The target is a DUF4398 domain-containing protein from Pseudonocardiaceae.

Target sequence: MNSRSKSGREIRTLAQANELLGSQRPRQSAPLTEWLTFYRHSAAVYAEVAEIDRGHHHEALYWASRERARAEEIVSEIDRAKRNQAADLTQR

Starting antibody Fv: VH: QITLKESGPTLVKPTQTLTLTCTFSGFSLADQFVFVSWIRQPPGKALEWLASINLDDYKFYNPSLKSRLTVTKDTSKNQVVLTMTNMDPVDTATYYCARIYMSSFAYWGQGTLVTVSS VL: DIQMTQSPSSLSTSVGDRVTITCRASQDISYYVAWYQQKPGKAPKLLIYDASDLKSGVASRFSGSGSGTDFTFTISSLQPEDVATYFCQQEFSYASTFGQGTKLEIK

A model of the two together, with the target as the first chain:
Amino acid sequence: MNSRSKSGREIRTLAQANELLGSQRPRQSAPLTEWLTFYRHSAAVYAEVAEIDRGHHHEALYWASRERARAEEIVSEIDRAKRNQAADLTQR
Amino acid sequence: QITLKESGPTLVKPTQTLTLTCTFSGFSLADQFVFVSWIRQPPGKALEWLASINLDDYKFYNPSLKSRLTVTKDTSKNQVVLTMTNMDPVDTATYYCARIYMSSFAYWGQGTLVTVSS
Amino acid sequence: DIQMTQSPSSLSTSVGDRVTITCRASQDISYYVAWYQQKPGKAPKLLIYDASDLKSGVASRFSGSGSGTDFTFTISSLQPEDVATYFCQQEFSYASTFGQGTKLEIK
Repeated sequence: MNSRSKSGREIRTLAQANELLGSQRPRQSAPLTEWLTFYRHSAAVYAEVAEIDRGHHHEALYWASRERARAEEIVSEIDRAKRNQAADLTQR
Repeated sequence: QITLKESGPTLVKPTQTLTLTCTFSGFSLADQFVFVSWIRQPPGKALEWLASINLDDYKFYNPSLKSRLTVTKDTSKNQVVLTMTNMDPVDTATYYCARIYMSSFAYWGQGTLVTVSS
Repeated sequence: DIQMTQSPSSLSTSVGDRVTITCRASQDISYYVAWYQQKPGKAPKLLIYDASDLKSGVASRFSGSGSGTDFTFTISSLQPEDVATYFCQQEFSYASTFGQGTKLEIK
């Protein structure tokens, strides 16, 4: 994923970030690893835009925190699944 | 273990300024993505978000109340302080502090009821 | 200012019944809705975030769905401990707003 629009134009506003990330959003059935990659990328885009789009600094930072929190929840889900799988393998 | 606890006066007279302190443990404001928030609930009514603050002093206020609210922090004491000016009986509510984690209010204090009356 | 309109305002039903509560947002908020449970004298408890994601440790009988402006919260089989007020919250804007609540009781 990248922070450029389809036309190659650099992302400089919160509205442009929303448009780009909307087009990049995985399908709901996508694997958790794809969602993790998306949320990490999305958080980075909003964090960068917060420093470029002065009029929306605090809103962009809020949205960056939202996307990062979702990524952390996915990490927890993956770790929980690994622990459950390990527990199943030790049941005999 | 994450805990938050509200402290401050429980009775305030109209026109006075309310100061509430949230003392928390089990986390710090060590990350720009960690916010502590103030939320109130008038008896029998909906919750109303008031203000949020993070490590870097980014502060967000409810636009309808912004002129009356100030939120500050003391990172070394794990405290966040809310100040609300010109209190009125309609401001009678239970005041909560909460941690924004994953963009939701996942951790709450027990709340403190503040009554505004003559 | 994003308004969340919740319905019904109260609901009385039997243990084991399916419960459905709805919220409508005044604008498109994608999937950025959370659902909370609140018992008298207690702080709210987060059940669901991002419209459909169950918070860790929350019972599987709770679920949520929807996107855009119309959102649904469901209890698949009501239990006695589920007597509470339930409300939605939009997470779309930093200026978060809450629905007025649905008081759920058992007949």

Nothing here was measured; all structures and outcomes are computed predictions.

The first mutant changed L:phenylalanine 92 to aspartate in CDR-L3 (H: and L: mark the sequentially numbered heavy and light chains; unprefixed residues are the target's). The starting design had no reliable pose from which to read contacts. The replacement was predicted to enhance affinity, and this mutant became the reference, the design to build on and compare against. L:Asp92 made a backbone hydrogen bond with Trp63, which does not explain why aspartate helped.

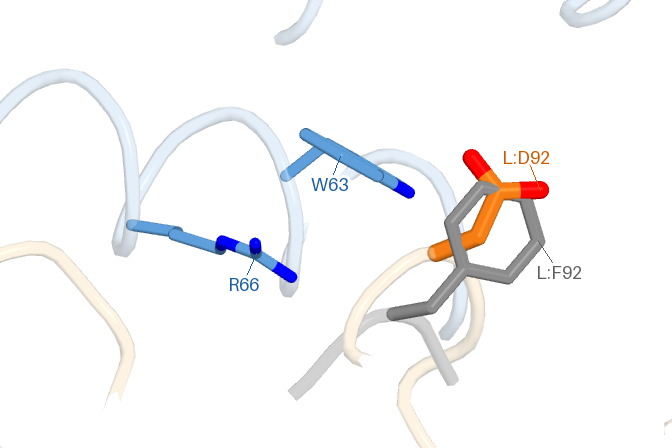
L:phenylalanine 92 to aspartate, with the old side chain in gray, the new one in orange, and target residues Trp63 and Arg66 in blue. Here and below, any dashes link polar atoms that lie close in one sampled model; the text goes by what most predictions agree on, which may be fewer bonds.

H:phenylalanine 60 to valine altered a CDR-H2 residue that rested against His58, Leu61 and Tyr62. Modeling suggested much looser binding, so the reference stayed. The antibody could no longer be placed with confidence, perhaps because valine is too short to cover that largely nonpolar helical patch.

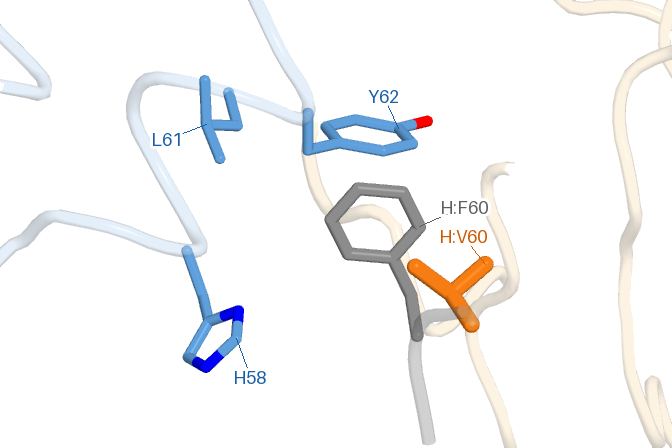
H:phenylalanine 60 to valine, beside target His58, Leu61 and Tyr62.

In CDR-H1, H:phenylalanine 33 to alanine replaced a residue that packed against Ser65, Arg68 and Ala69 and made a backbone hydrogen bond with Glu72. Predicted binding improved, and the replacement was kept. The alanine only grazed Arg68, but H:Leu55 now packed there and H:Tyr58 engaged His58, although some polar contacts with Arg66 and Arg70 were lost. Removing the ring may have let CDR-H2 settle closer.

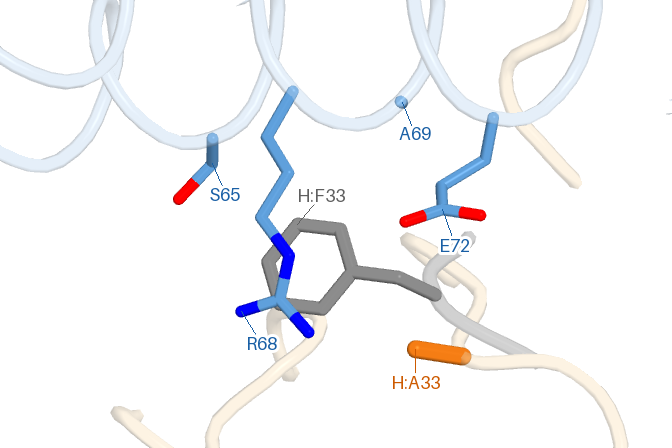
H:phenylalanine 33 to alanine, with target Ser65, Arg68, Ala69 and Glu72.

The next mutant combined H:isoleucine 100 to serine (CDR-H3), L:tyrosine 31 to isoleucine (CDR-L1) and L:serine 52 to aspartate (CDR-L2). H:Ile100 had brushed Glu73, L:Tyr31 had brushed Arg25, and L:Ser52 had no consistent partner. The set was computed to be affinity-enhancing and was carried forward.

L:Ile31 packed against Arg25, while H:Ser100 and L:Asp52 lightly touched Glu73 and Gln28, respectively. H:Arg99 gained a salt bridge to Glu73, and H:Met102 reached Tyr39 and switched its backbone hydrogen bond from Glu73 to Arg70. A better-seated CDR-H3 may have outweighed some lost CDR-H2 packing, but no single replacement can take the credit.

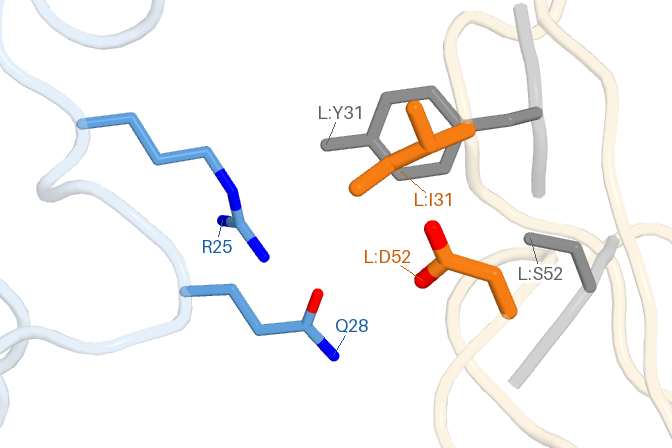
L:tyrosine 31 to isoleucine and L:serine 52 to aspartate, near target Arg25 and Gln28.

L:aspartate 52 to glutamate came with L:serine 93 to proline and L:tyrosine 94 to phenylalanine, the latter pair in CDR-L3. L:Asp52 had skimmed Gln28, L:Ser93 had skimmed Glu59 and Tyr62, and L:Tyr94 had leaned on Tyr62. The modeled complex pointed to far weaker binding than the reference, and the set was dropped.

L:Pro93 and L:Phe94 both packed against Tyr62, the phenylalanine also meeting Glu59, while L:Glu52 found no steady partner. The pose shifted, costing heavy-chain contacts with Leu61, Ser65 and Arg68, which probably mattered more than the contacts gained.

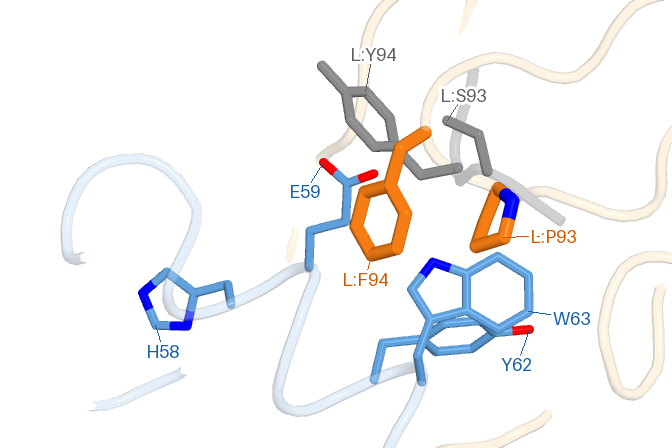
L:tyrosine 94 to phenylalanine and L:serine 93 to proline near target His58, Glu59, Tyr62 and Trp63, with the old binder overlaid on the new pose.

H:serine 103 to tryptophan changed a CDR-H3 residue that lay against Arg66 and hydrogen-bonded to Arg70. Predicted binding was severely impaired, and serine stayed. No dependable pose emerged, plausibly because an indole ring does not fit beside those arginines.

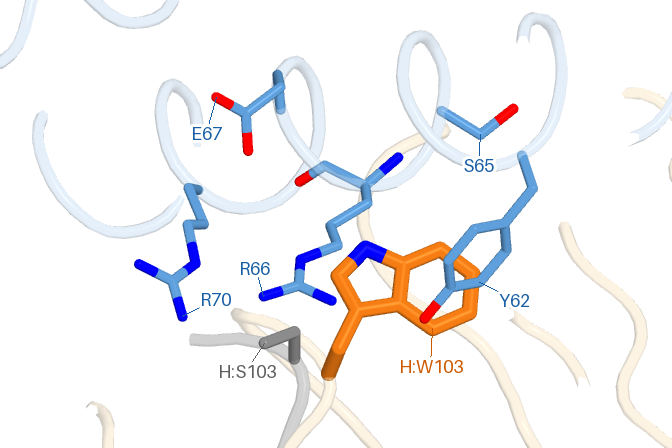
H:serine 103 to tryptophan, overlaid on the earlier pose near target Tyr62, Arg66, Glu67 and Arg70.

H:serine 103 to glycine removed the same side chain from beside Arg66 and Arg70. The prediction was roughly affinity-neutral, and the reference was unchanged. Glycine made only glancing contact with Tyr62, Arg66 and Arg70. L:Asp50 gained a salt bridge to Arg66, while H:Tyr101 lost its hydrogen bond to Glu77. Small size seemed to matter more here than the hydroxyl.

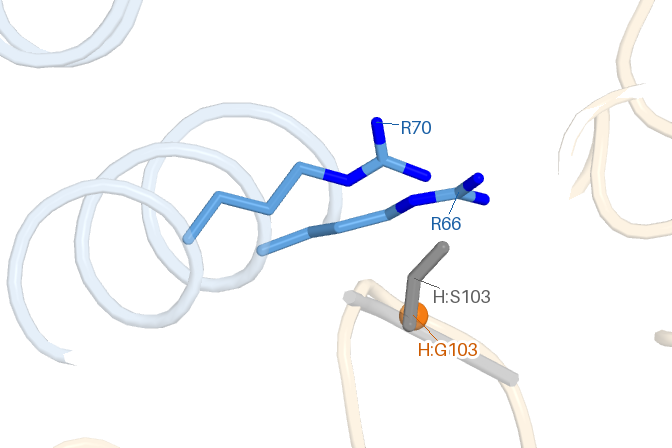
H:serine 103 to glycine, beside target Arg66 and Arg70.

Next door, H:methionine 102 to serine replaced a residue that packed against Tyr39, Arg70 and Glu73, with a backbone hydrogen bond to Arg70. The model indicated a much looser complex, so methionine was retained. Serine still touched Arg70 and hydrogen-bonded to Glu73, but it missed Tyr39, and the H:Arg99 salt bridge to Glu73 was among the other losses. A short polar group apparently could not substitute for methionine's nonpolar reach.

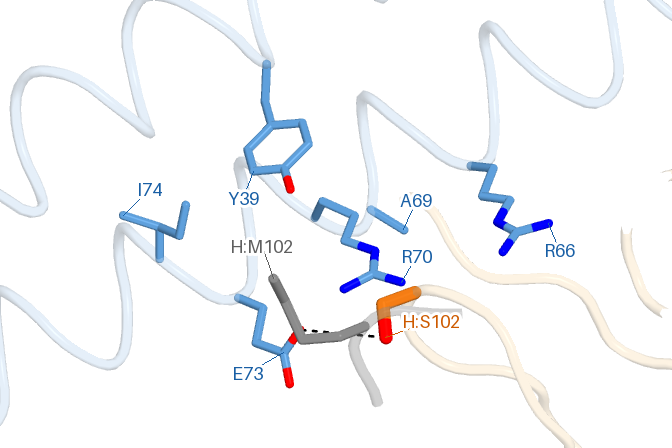
H:methionine 102 to serine, with target Tyr39, Arg70, Glu73 and their neighbors.

Another mutant joined H:tyrosine 58 to glutamine in CDR-H2 with H:tyrosine 101 to histidine and H:methionine 102 to tryptophan in CDR-H3. The tyrosines had rested on Leu61 and Glu73, respectively, and the methionine on Tyr39, Arg70 and Glu73. Binding was expected to suffer greatly, and none was kept. Without a trustworthy pose the cause was unclear, though disturbing several packing residues at once may have been too much.

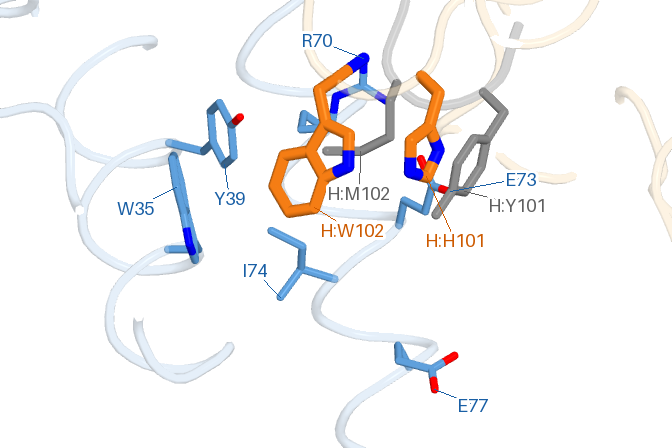
H:methionine 102 to tryptophan and H:tyrosine 101 to histidine, near target Tyr39, Arg70, Glu73 and Glu77.

L:aspartate 50 to asparagine changed the CDR-L2 residue that formed salt bridges with Arg25 and Arg70. It was predicted to be strongly affinity-reducing and was set aside. The mutant had no convincing placement on the target. Asparagine is about the size of aspartate but neutral, so the negative charge was probably what these arginines required.

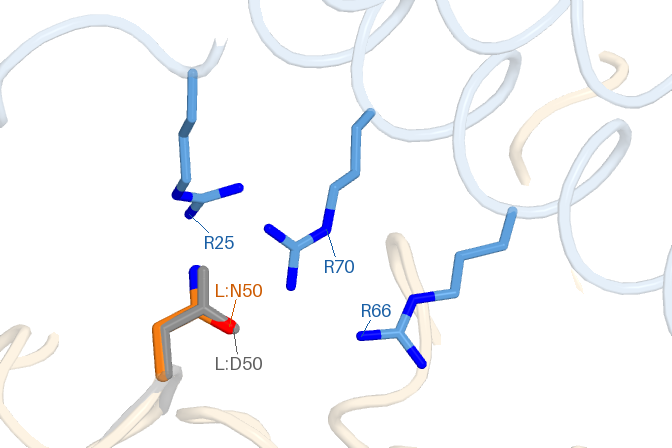
L:aspartate 50 to asparagine, overlaid on the earlier pose with target Arg25, Arg66 and Arg70.

H:serine 103 to tyrosine was tried alongside L:serine 93 to asparagine and L:tyrosine 94 to phenylalanine. In the reference, H:Ser103 contacted Arg66 and Arg70, L:Ser93 grazed Glu59 and Tyr62, and L:Tyr94 lay against Tyr62. Modeling suggested that binding loosened sharply, and the reference stood. No reliable pose was found. Crowding by H:Tyr103 would fit the tryptophan result, but the light-chain replacements could also have contributed.

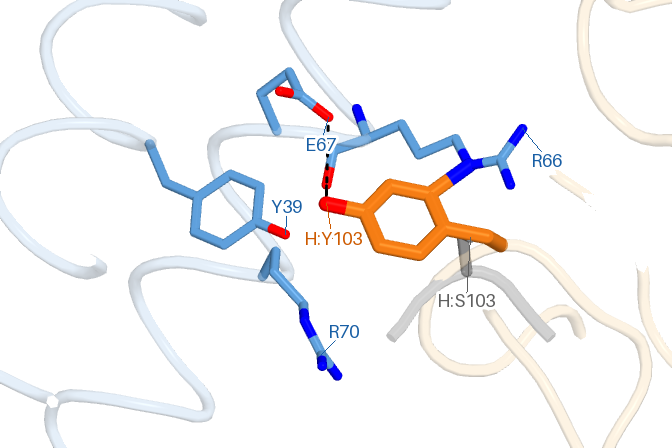
H:serine 103 to tyrosine, among target Tyr39, Arg66, Glu67 and Arg70.

L:aspartate 92 to phenylalanine restored the starting residue where aspartate had a backbone hydrogen bond with Trp63. Computed binding improved, making this the new reference. Phenylalanine kept that bond and added packing against Trp63. Elsewhere, H:Phe60 regained Leu61, L:Asp50 bridged to Arg66, and L:Glu91 gained a backbone hydrogen bond with Tyr62, while H:Tyr101 let go of Glu77.

The opposite replacement had been favored in the starting design, so the preference appeared to depend on context. Perhaps the ring could exploit Trp63 only once the intervening replacements had settled the pose.

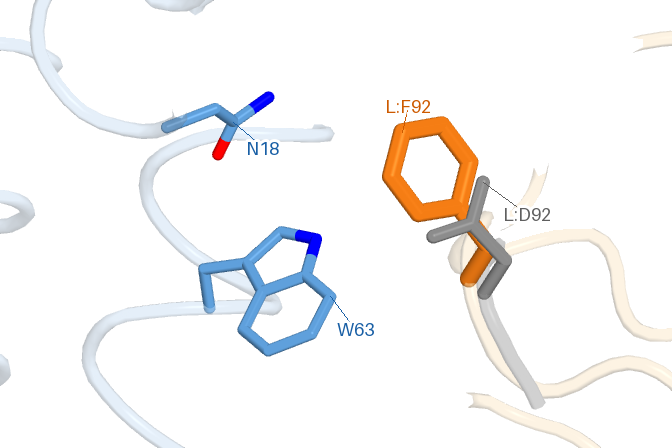
L:aspartate 92 to phenylalanine, beside target Asn18 and Trp63.

H:phenylalanine 60 to asparagine replaced a ring that now covered Leu61 and Tyr62. The prediction was a large reduction in affinity, and phenylalanine stayed. Asparagine hydrogen-bonded to His58 instead, and CDR-L3 lost its hydrogen bonds to Glu59. Together with the valine result, this suggested that the patch needs a broad nonpolar side chain.

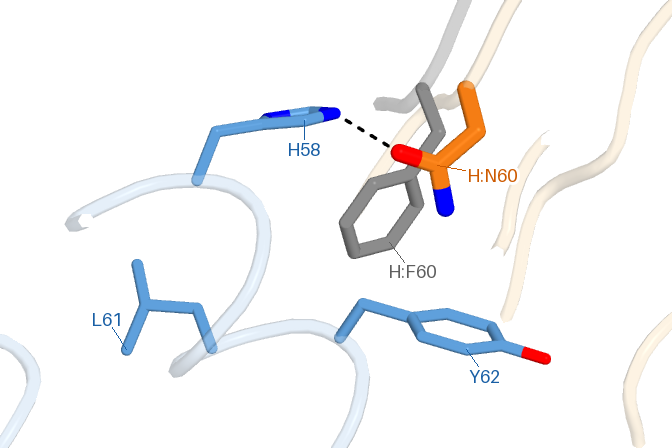
H:phenylalanine 60 to asparagine, with target His58, Leu61 and Tyr62.

L:tyrosine 94 to glycine changed a residue that by now packed against His58, Glu59 and Tyr62 and made a backbone hydrogen bond with Glu59. The modeled complex implied weaker binding than the reference, so it was not adopted. Glycine merely brushed Tyr62, and L:Ser93 lost its bond to Glu59. The missing ring and a more flexible loop were both plausible causes.

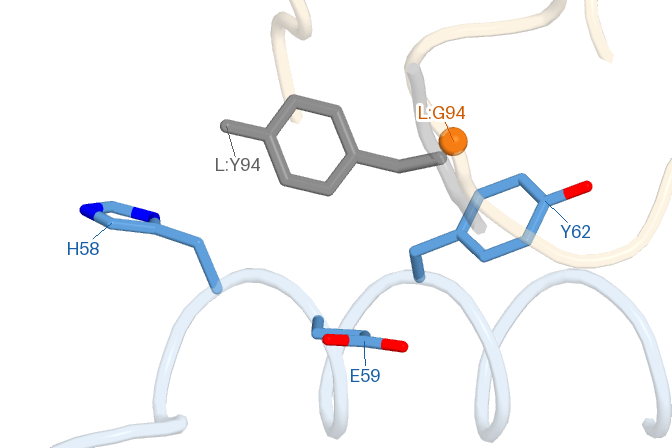
L:tyrosine 94 to glycine, near target His58, Glu59 and Tyr62.

In CDR-L1, L:tyrosine 32 to tryptophan enlarged a ring that sat against Trp63 and Arg66. Predicted binding was impaired, and tyrosine was retained. Tryptophan kept those contacts and reached Arg25 too, but the salt bridge from L:Asp50 to Arg66 disappeared. The extra bulk may have disturbed the neighboring charge pairing.

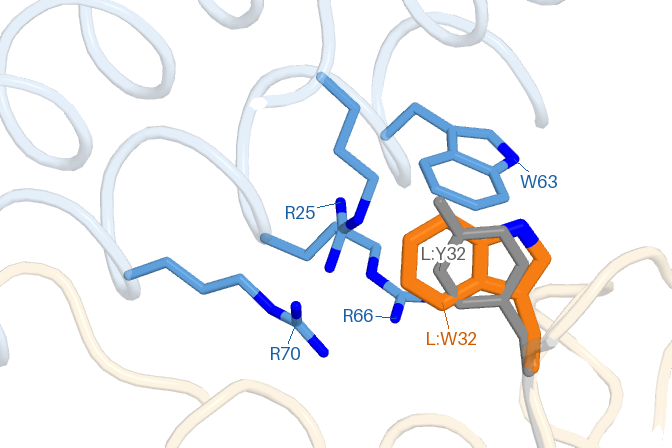
L:tyrosine 32 to tryptophan, with target Arg25, Trp63, Arg66 and Arg70.

L:aspartate 53 to asparagine in CDR-L2 was combined with L:serine 93 to asparagine and L:tyrosine 94 to isoleucine. L:Asp53 had hydrogen-bonded to Gln28 and L:Ser93 to Glu59, while L:Tyr94 had covered His58, Glu59 and Tyr62. The combination was computed to reduce affinity and was not kept. Both asparagines made only faint contact, and isoleucine packed against Tyr62 alone. Lost hydrogen bonds and thinner packing probably added up, though their shares could not be separated.

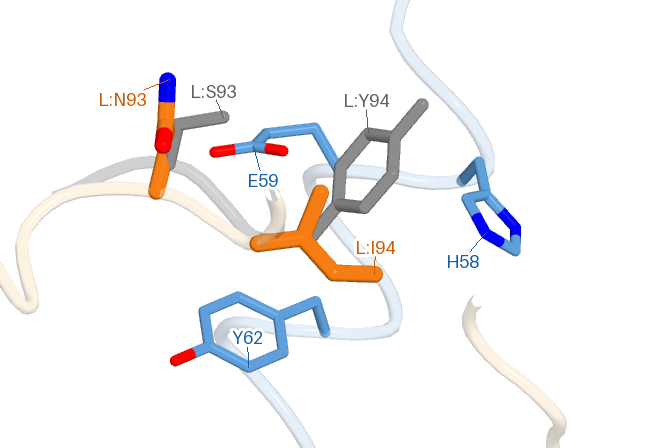
L:tyrosine 94 to isoleucine and L:serine 93 to asparagine, beside target His58, Glu59 and Tyr62.

The best design overall was the reference obtained by restoring L:Phe92. It differed from the start by carrying H:Ala33, H:Ser100, L:Ile31 and L:Asp52, and it was predicted to bind far better, with moderate confidence in the modeled interface.

Final sequence: VH: QITLKESGPTLVKPTQTLTLTCTFSGFSLADQAVFVSWIRQPPGKALEWLASINLDDYKFYNPSLKSRLTVTKDTSKNQVVLTMTNMDPVDTATYYCARSYMSSFAYWGQGTLVTVSS VL: DIQMTQSPSSLSTSVGDRVTITCRASQDISIYVAWYQQKPGKAPKLLIYDADDLKSGVASRFSGSGSGTDFTFTISSLQPEDVATYFCQQEFSYASTFGQGTKLEIK

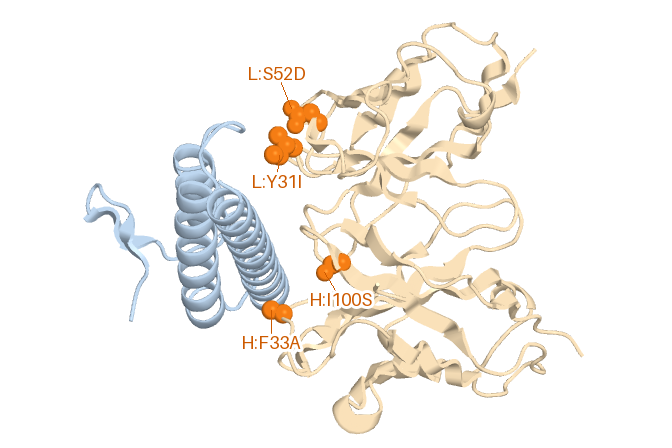
The whole final complex, with the target in pale blue, the binder in pale orange, and side chains that differ from the start as orange spheres.

For this target, the predictions favored aromatic packing along the helical stretch from His58 to Trp63. That meant H:Phe60 on Leu61 and Tyr62, L:Tyr94 on His58, Glu59 and Tyr62, and, in the final background, L:Phe92 on Trp63. They also favored the negative charge of L:Asp50 facing Arg25, Arg66 and Arg70, and the long nonpolar side chain of H:Met102 reaching Tyr39. Salt bridges from H:Asp56 to Arg68 and H:Arg99 to Glu73, along with packing by H:Phe35, supported the modeled interface, although those positions were never varied.

Other positions did better in the predictions with less bulk: H:Ala33 over phenylalanine, H:Ser103 or glycine over tryptophan, and L:Tyr32 over tryptophan. The models argued against enlarging those residues, shrinking H:Phe60, H:Met102 or L:Tyr94, or neutralizing L:Asp50. At H:Phe60 and H:Met102, a new hydrogen bond was predicted to be a poor trade for the packing it replaced.